# Mutating a minibinder against a Fructilactobacillus phage tail protein

The target is a phage tail protein from Fructilactobacillus, or possibly one domain of it: MPVVEAKQLIQSAKFDWIDNIYQTSNELSLKDKTGQTSAVLTEVESQPARIANNTFKGWTSTIEVQLFYKIFNPNQSFNLLQAEIQLAKLFIQNGWNVQRSEGHVNDPFTNQITKTFYFRKTIGGI

The starting design is a 75-residue minibinder: GPLSPREIARRAEAVRVRREGDHYVVYLVARHRGRDRSVPFRQIPAAEARRDPAALRRARDAAKRRLDIQRLRLQ

The two are predicted to dock like this:
Amino acid sequence: MPVVEAKQLIQSAKFDWIDNIYQTSNELSLKDKTGQTSAVLTEVESQPARIANNTFKGWTSTIEVQLFYKIFNPNQSFNLLQAEIQLAKLFIQNGWNVQRSEGHVNDPFTNQITKTFYFRKTIGGI
Amino acid sequence: GPLSPREIARRAEAVRVRREGDHYVVYLVARHRGRDRSVPFRQIPAAEARRDPAALRRARDAAKRRLDIQRLRLQ
């Protein structure tokens, strides 16, 4: 499943700034600690692609990756942009496109800074 | 006194979308003392929703998922 592939990709990169990785399609849920940075993955698109001759030869999947950054101490600094560039490059280098990169917003529940990417992959030869 | 945005979010059980001028706003909605209270979750420019009709659906679905995650965190 593409969402599992995306989770495994992030896990394999071993980013030191991501503490937890969750899939919203599993029973496992965010167990909230605003002192930890979590990535939450959701499949938001799964559909036929490359349609021709009354059939299709590809499949398109889009995974939403939402980062909930830990609440930093006043004397900590963390380069969000550099971290987000690392994550986007990881996906591009492994056959995904960045469909959308949203600006930073605060989560109204926890006041954590959040960042959302939509990564899209089309597989062919099916 | 009135609920803070965080208190509204923590009590929210519903999502509503409203057009407000040249934006759509996705709200988290809680019922408090027999009245609905809301906090904005996301805004999508109407022009963006025209160019990409799925943008608003994604924002609404993201709000619903955020409520589901919050409920599980409290178990």
């Amino acid at each position: 499943m593409p969402v599992v592939e995306a989770k495994q990709l992030i896990q394999s990169a071993k980013f030191d700034w991501i503490d937890n990785i969750y899939q919203t399609s599993n029973e496992l849920s965010l167990k909230d600690k605003t002192g930890q940075t979590s990535a939450v993955l959701t499949e938001v698109e799964s559909q036929p692609a490359r349609i021709a001759n009354n059939t299709f030869k590809g499949w398109t999947s889009t995974i939403e990756v939402q980062l909930f950054y830990k609440i930093f101490n006043p004397n900590q600094s963390f380069n969000l942009l550099q971290a987000e560039i690392q994550l986007a490059k990881l996906f591009i280098q492994n056959g995904w496109n960045v469909q959308r990169s949203e600006g930073h917003v605060n989560d109204p529940f926890t006041n954590q800074i959040t960042k959302t990417f939509y990564f899209r992959k089309t597989i062919g030869g099916i | 006194g009135p609920l803070s945005p965080r208190e509204i979010a923590r009590r929210a059980e519903a999502v509503r979308v409203r057009r407000e001028g040249d934006h759509y706003v996705v709200y988290l909605v809680a019922r408090h003392r027999g009245r609905d209270r809301s906090v904005p979750f996301r805004q999508i420019p109407a022009a963006e929703a025209r160019r990409d009709p799925a943008a608003l659906r994604r924002a609404r679905d993201a709000a619903k998922r955020r409520l589901d995650i919050q409920r599980l965190r409290l178990q």

Every structure and effect described here is a computer prediction, and none has been checked by experiment.

## Around the target's P108 and F109

What happens to binding of the target when the binder carries Q70L? Binding probably deteriorates. In the starting design, Q70 sits on helix 3 and rests against the target's F109. Leucine might seem a natural partner for an aromatic ring, but the mutant has no reliably modelled position on the target, so its contacts cannot explain the loss. The starting design remains the incumbent, the best design so far.

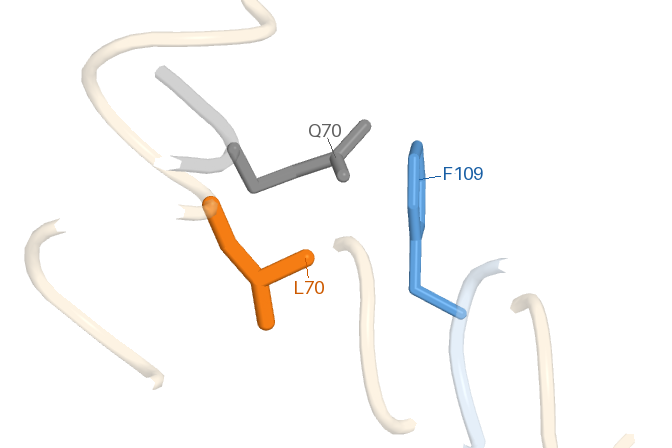
Q70L beside the target's F109, with the old side chain in gray, the new one in orange and target residues in blue. These views use one predicted model apiece and draw its polar contacts as dashes; a bond that most other predictions lack is treated as absent in the text.

Would you estimate that A9V improves, impairs or maintains binding? It likely impairs it. A9, on the binder's helix 1, nestles against the target's P108 and F109. Valine's branched side chain may be too bulky here, though the modelled complex is too uncertain to show it. Alanine stays.

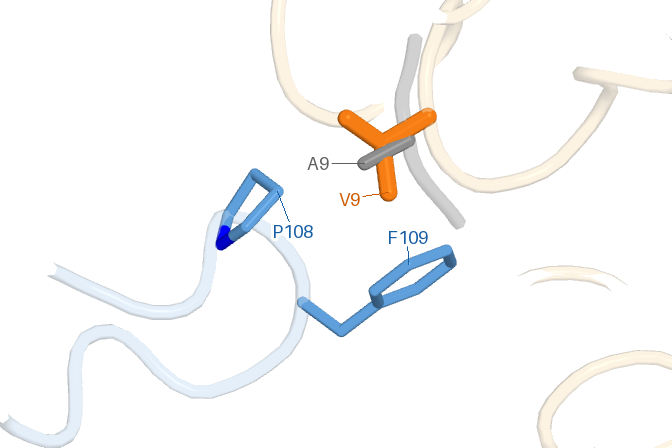
A9V with the target's P108 and F109.

## Helix 3 along the target's strands and loops

How does A54S affect the thermodynamic favourability of binding? It is predicted to go up. Neither alanine nor serine holds a steady target contact at this helix 3 position. The differences appear one turn along, where the binder's R58 gains a salt bridge to the target's E45 and a hydrogen bond to Q99, while also coming close to the positive R120. The benefit may therefore be indirect, through a shift in how the helix sits. The S54 design becomes the incumbent.

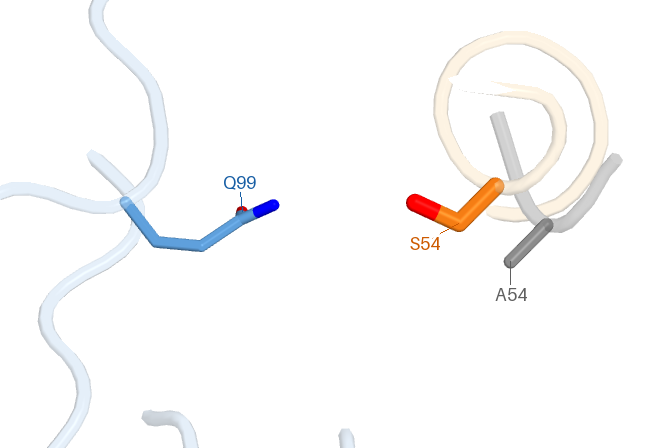
A54S and the target's Q99.

Is binding impaired by R65I? Yes, the prediction is that it is severely impaired. In the incumbent, R65 on helix 3 lies against the target's T42 and forms a salt bridge with E64. Isoleucine is shorter and uncharged, so it cannot make that ion pair, a plausible reason for the drop. No dependable binding arrangement emerges for the mutant, and R65 is kept.

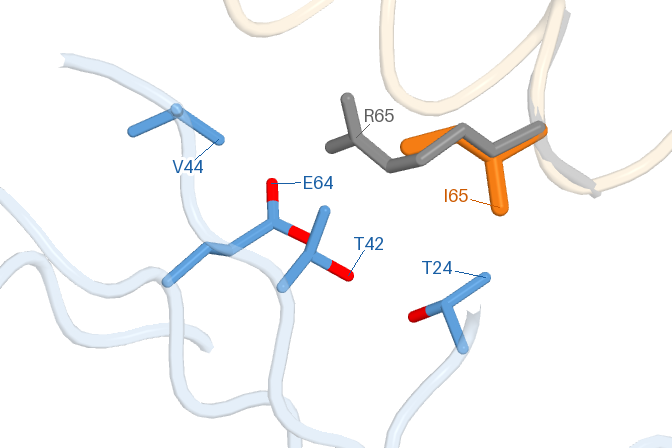
R65I, overlaid on the earlier design's pose, with the target's T24, T42, V44 and E64.

What happens to binding when the binder carries R66K? It probably deteriorates sharply. R66, also on helix 3, pairs with the target's D107 and leans on F109. Lysine keeps the positive charge, yet the mutant cannot be placed on the target with confidence. The site may need arginine's longer reach and flat guanidinium group, which can both bond to a carboxylate and lie against a ring. The incumbent stands.

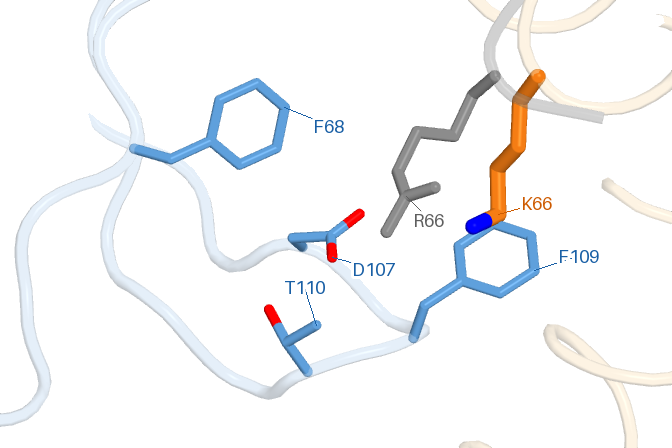
R66K, overlaid on the earlier design's pose, with the target's F68, D107, F109 and T110.

Would you expect R58Y to improve, impair or maintain binding? It likely improves it greatly. On helix 3, R58 has a salt bridge to the target's E45, a hydrogen bond to Q99 and contact with Y118, but it sits near the like charge of R120. Tyrosine fits against the target's V44, T62 and Y118 and hydrogen-bonds to E45 and R120. Relief of the repulsion probably helps, and the broader packing may contribute. The new incumbent carries S54 and Y58.

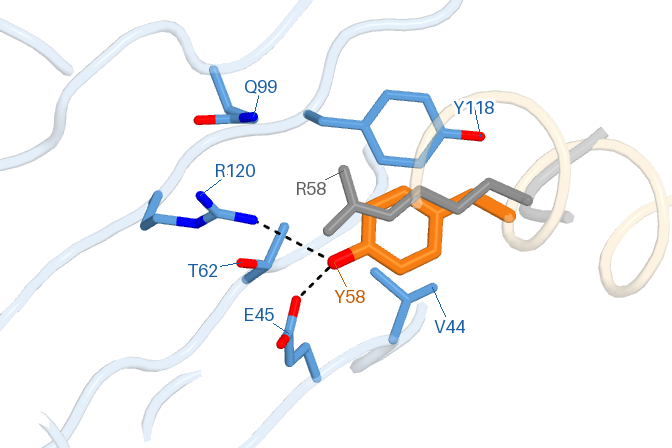
R58Y among the target's V44, E45, T62, Q99, Y118 and R120.

## Helix 1 and strand 3

How is the favourability of binding affected by A9V in this newer incumbent? It is computed to go down. This time the complex can be read, and V9 touches the target's P108 and F109 just as alanine does. However, the binder's R6 loses its hydrogen bond to the F109 backbone, its V39 leaves P108, and its I44 leaves the target's R100. The extra bulk seems to nudge other residues off the target, which would fit the earlier valine result. A9 is retained.

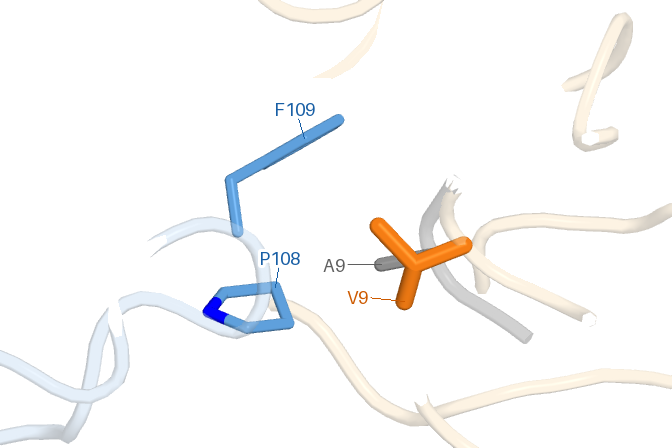
A9V against the target's P108 and F109.

Is binding impaired by P45Y? No, it is predicted to be roughly preserved. P45, on the binder's strand 3, only grazes the target's R100, and tyrosine finds no lasting contact. The binder's I44 comes away from R100, and its Y58 loses contact with the target's E45 and T62, at no evident net cost. With nothing gained, the incumbent keeps its proline.

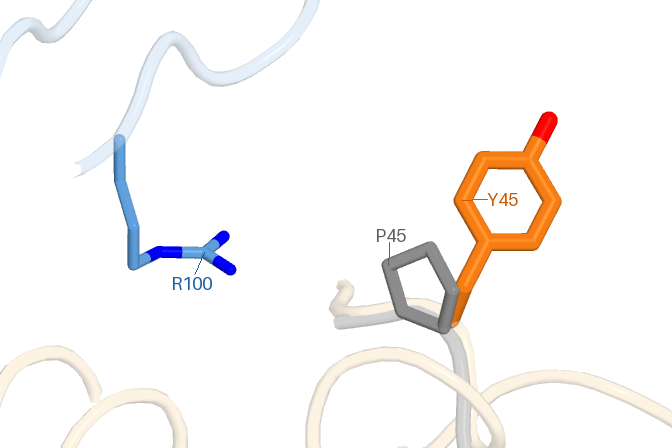
P45Y near the target's R100.

What happens to binding when the binder carries R42E? It probably weakens. From strand 3, R42 forms salt bridges with the target's E64 and E102, hydrogen-bonds to T116 and Y118, and lies against T116. Glutamate gives all this up and puts a negative charge near E102. The binder's I44 and Y58 also slip off the target's R100 and T62, respectively. This acidic patch appears to need its positive partner, so R42 stays.

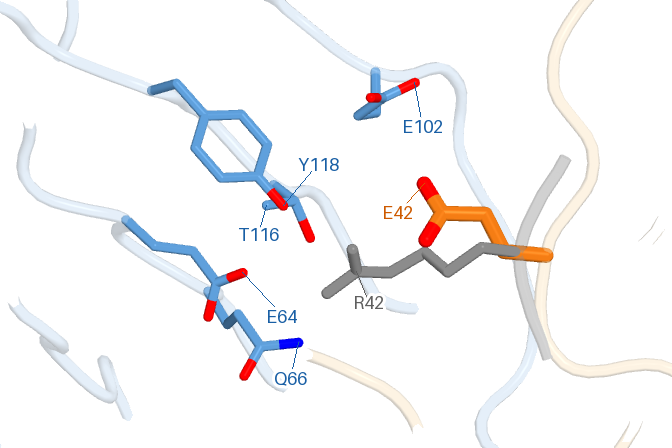
R42E with the target's E64, Q66, E102, T116 and Y118.

Would you estimate that V39N improves, impairs or maintains binding? It likely impairs it. V39, on strand 3, makes a nonpolar contact with the target's P108, which the polar asparagine only brushes. Elsewhere, the binder's I44 loses the target's R100, while S54 gains a hydrogen bond to Q99, I69 meets L30, and R73 forms a salt bridge with D32. These gains apparently fail to make up for poorer packing against the proline ring. Valine is kept.

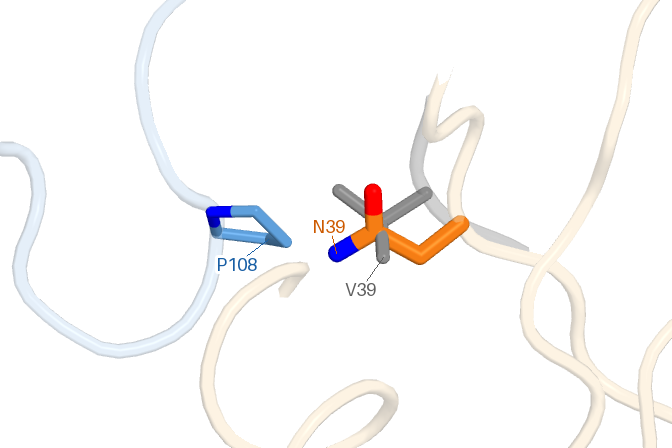
V39N beside the target's P108.

## The target's F109 loop and the patch near R120

How does R6K affect the favourability of binding? It is predicted to be essentially unaffected. R6, on the binder's helix 1, hydrogen-bonds to the backbone of the target's F109. Lysine loses that bond and makes only glancing contact with P108 and F109, suggesting that the bond contributes little. The incumbent is unchanged.

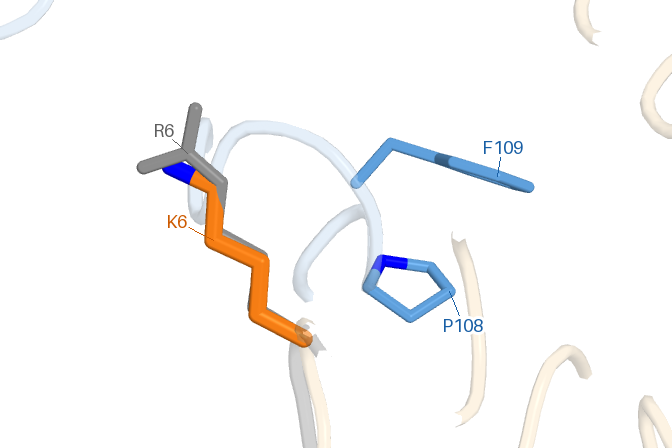
R6K with the target's P108 and F109.

Is binding impaired by Y58N? No, it is expected to hold about level. Asparagine on helix 3 still touches the target's Y118, but gives up tyrosine's packing with V44 and T62 and its hydrogen bonds to E45 and R120. The binder's I44 also leaves the target's R100. Meanwhile, the binder's D52 gains a salt bridge to R100, and S54 hydrogen-bonds to Q99 and R100, which may compensate. The ring is thus dispensable, and what tyrosine and asparagine share, no positive charge beside R120, may matter more. Y58 stays in the incumbent.

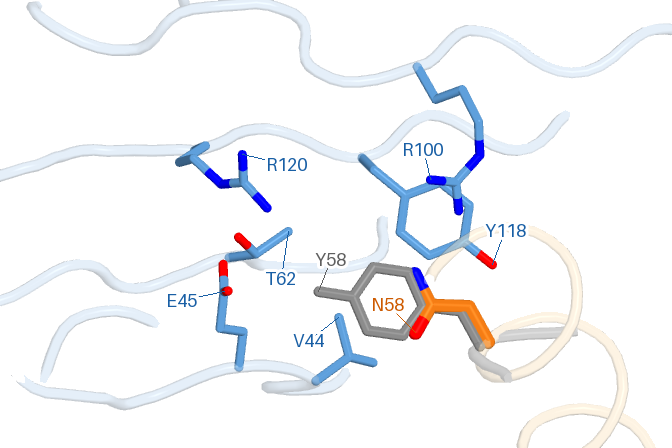
Y58N among the target's V44, E45, T62, R100, Y118 and R120.

What happens to binding when the binder carries R6E? It probably stays level. Like lysine, glutamate at this helix 1 position drops the hydrogen bond to the target's F109 backbone and merely skims P108 and F109. Since even a charge reversal is tolerated, the position looks peripheral. R6 remains.

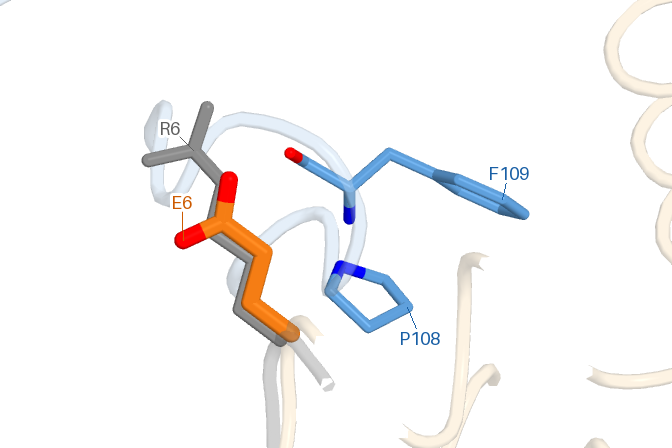
R6E next to the target's P108 and F109.

## The C-terminal half of helix 3

Would you expect R66D to improve, impair or maintain binding? It likely impairs it badly. Aspartate still touches the target's F109, but as an acid it cannot replace arginine's salt bridge with D107. The binder's R73 also loses contact with the target's K31. Together with the lysine result, this suggests that the site depends on arginine's shape as well as its charge. R66 is kept.

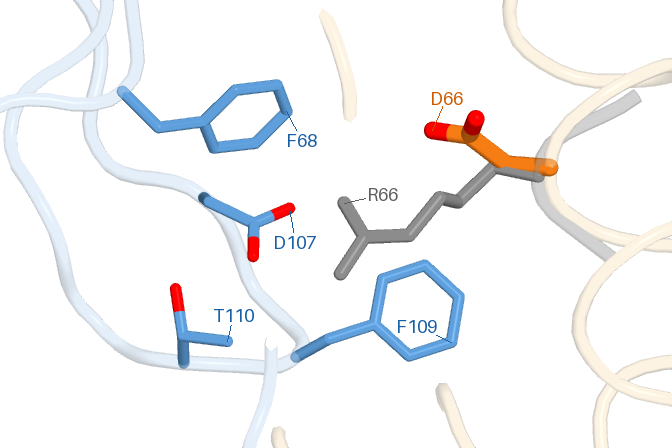
R66D with the target's F68, D107, F109 and T110.

How is the favourability of binding affected by I69M? It is computed to be about the same. The binder's I69 rests on the target's L28, while the longer, more flexible methionine lies against the neighbouring E27. One modest contact seems to substitute for another, and the incumbent keeps isoleucine.

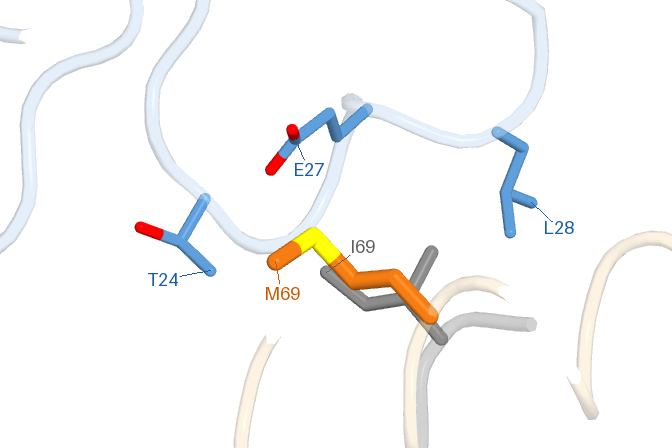
I69M near the target's T24, E27 and L28.

Is binding impaired by Q70E? Not at all; it is predicted to be enhanced. Glutamate has nearly the shape of glutamine and keeps the same contact with the target's F109. The only other difference is that the binder's I44 leaves the target's R100, so the contacts do not explain the gain. One possibility is that the negative charge steadies the binder's own R66 and R73, each about a helical turn away, which leucine could not do. E70 joins S54 and Y58 in the incumbent.

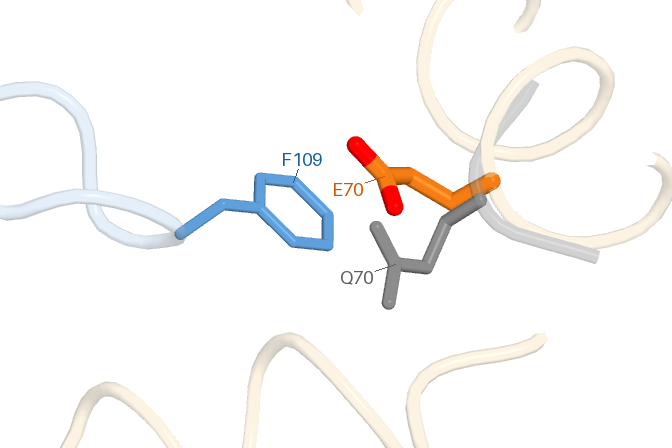
Q70E against the target's F109.

## Strand 3 and the target's acidic patch

What happens to binding when the binder carries R42I? It probably deteriorates steeply. In this incumbent, R42 forms salt bridges with the target's E64 and E102, lies against T116 and hydrogen-bonds to Y118. Isoleucine scarcely reaches E102 and V105. The binder's F41 picks up contact with the target's V105, but its Y58 loses T62. Because a neutral replacement is also costly, the loss of arginine's polar network, more than repulsion alone, probably explains the glutamate result too. R42 stays.

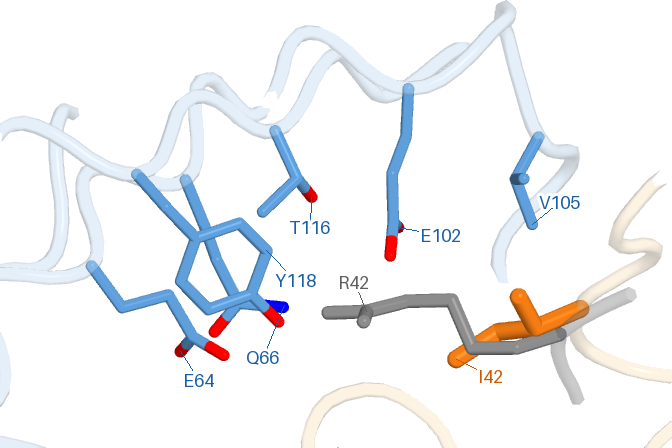
R42I with the target's E64, Q66, E102, V105, T116 and Y118.

## What this target wants from a binder

The best design overall carries A54S, R58Y and Q70E. It is predicted to bind far better than the starting design, with a confidently modelled interface.

Its sequence is: GPLSPREIARRAEAVRVRREGDHYVVYLVARHRGRDRSVPFRQIPAAEARRDPSALRYARDAAKRRLDIERLRLQ

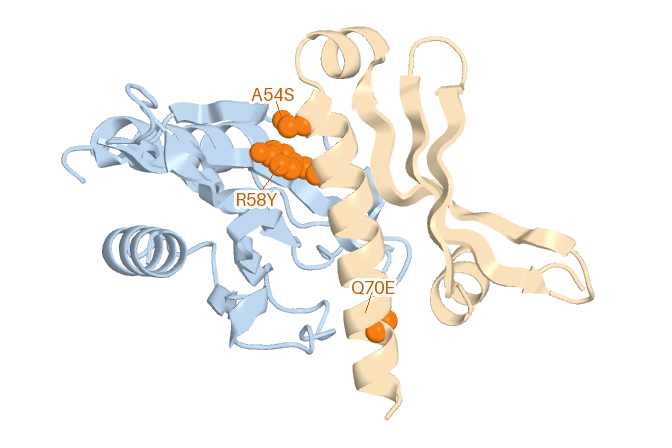
The whole final complex, with the target in pale blue, the binder in pale orange and the side chains that differ from the start as orange spheres.

Above all, the predictions favor arginines facing the target's acidic residues: binder R42 with E64 and E102, R65 with E64, and R66 with D107. Every replacement tried at these positions weakens predicted binding, even the conservative lysine at 66.

Around the target's P108 and F109, they favor a close nonpolar fit, with a small alanine at binder position 9 and valine at 39. Position 70 also touches F109, but there glutamate does better than glutamine, and leucine does worse.

At binder position 58, near the target's Y118 and R120, they favor a neutral side chain able to hydrogen-bond, with tyrosine and asparagine about equal. Serine at 54 seems to help indirectly. Positions 6, 45 and 69 tolerate the substitutions tried but gain nothing from them.

The changes to avoid, according to these predictions, are removing the arginines at 42, 65 or 66, adding bulk at 9, making 39 polar, making 70 hydrophobic, and placing a positive charge beside the target's R120.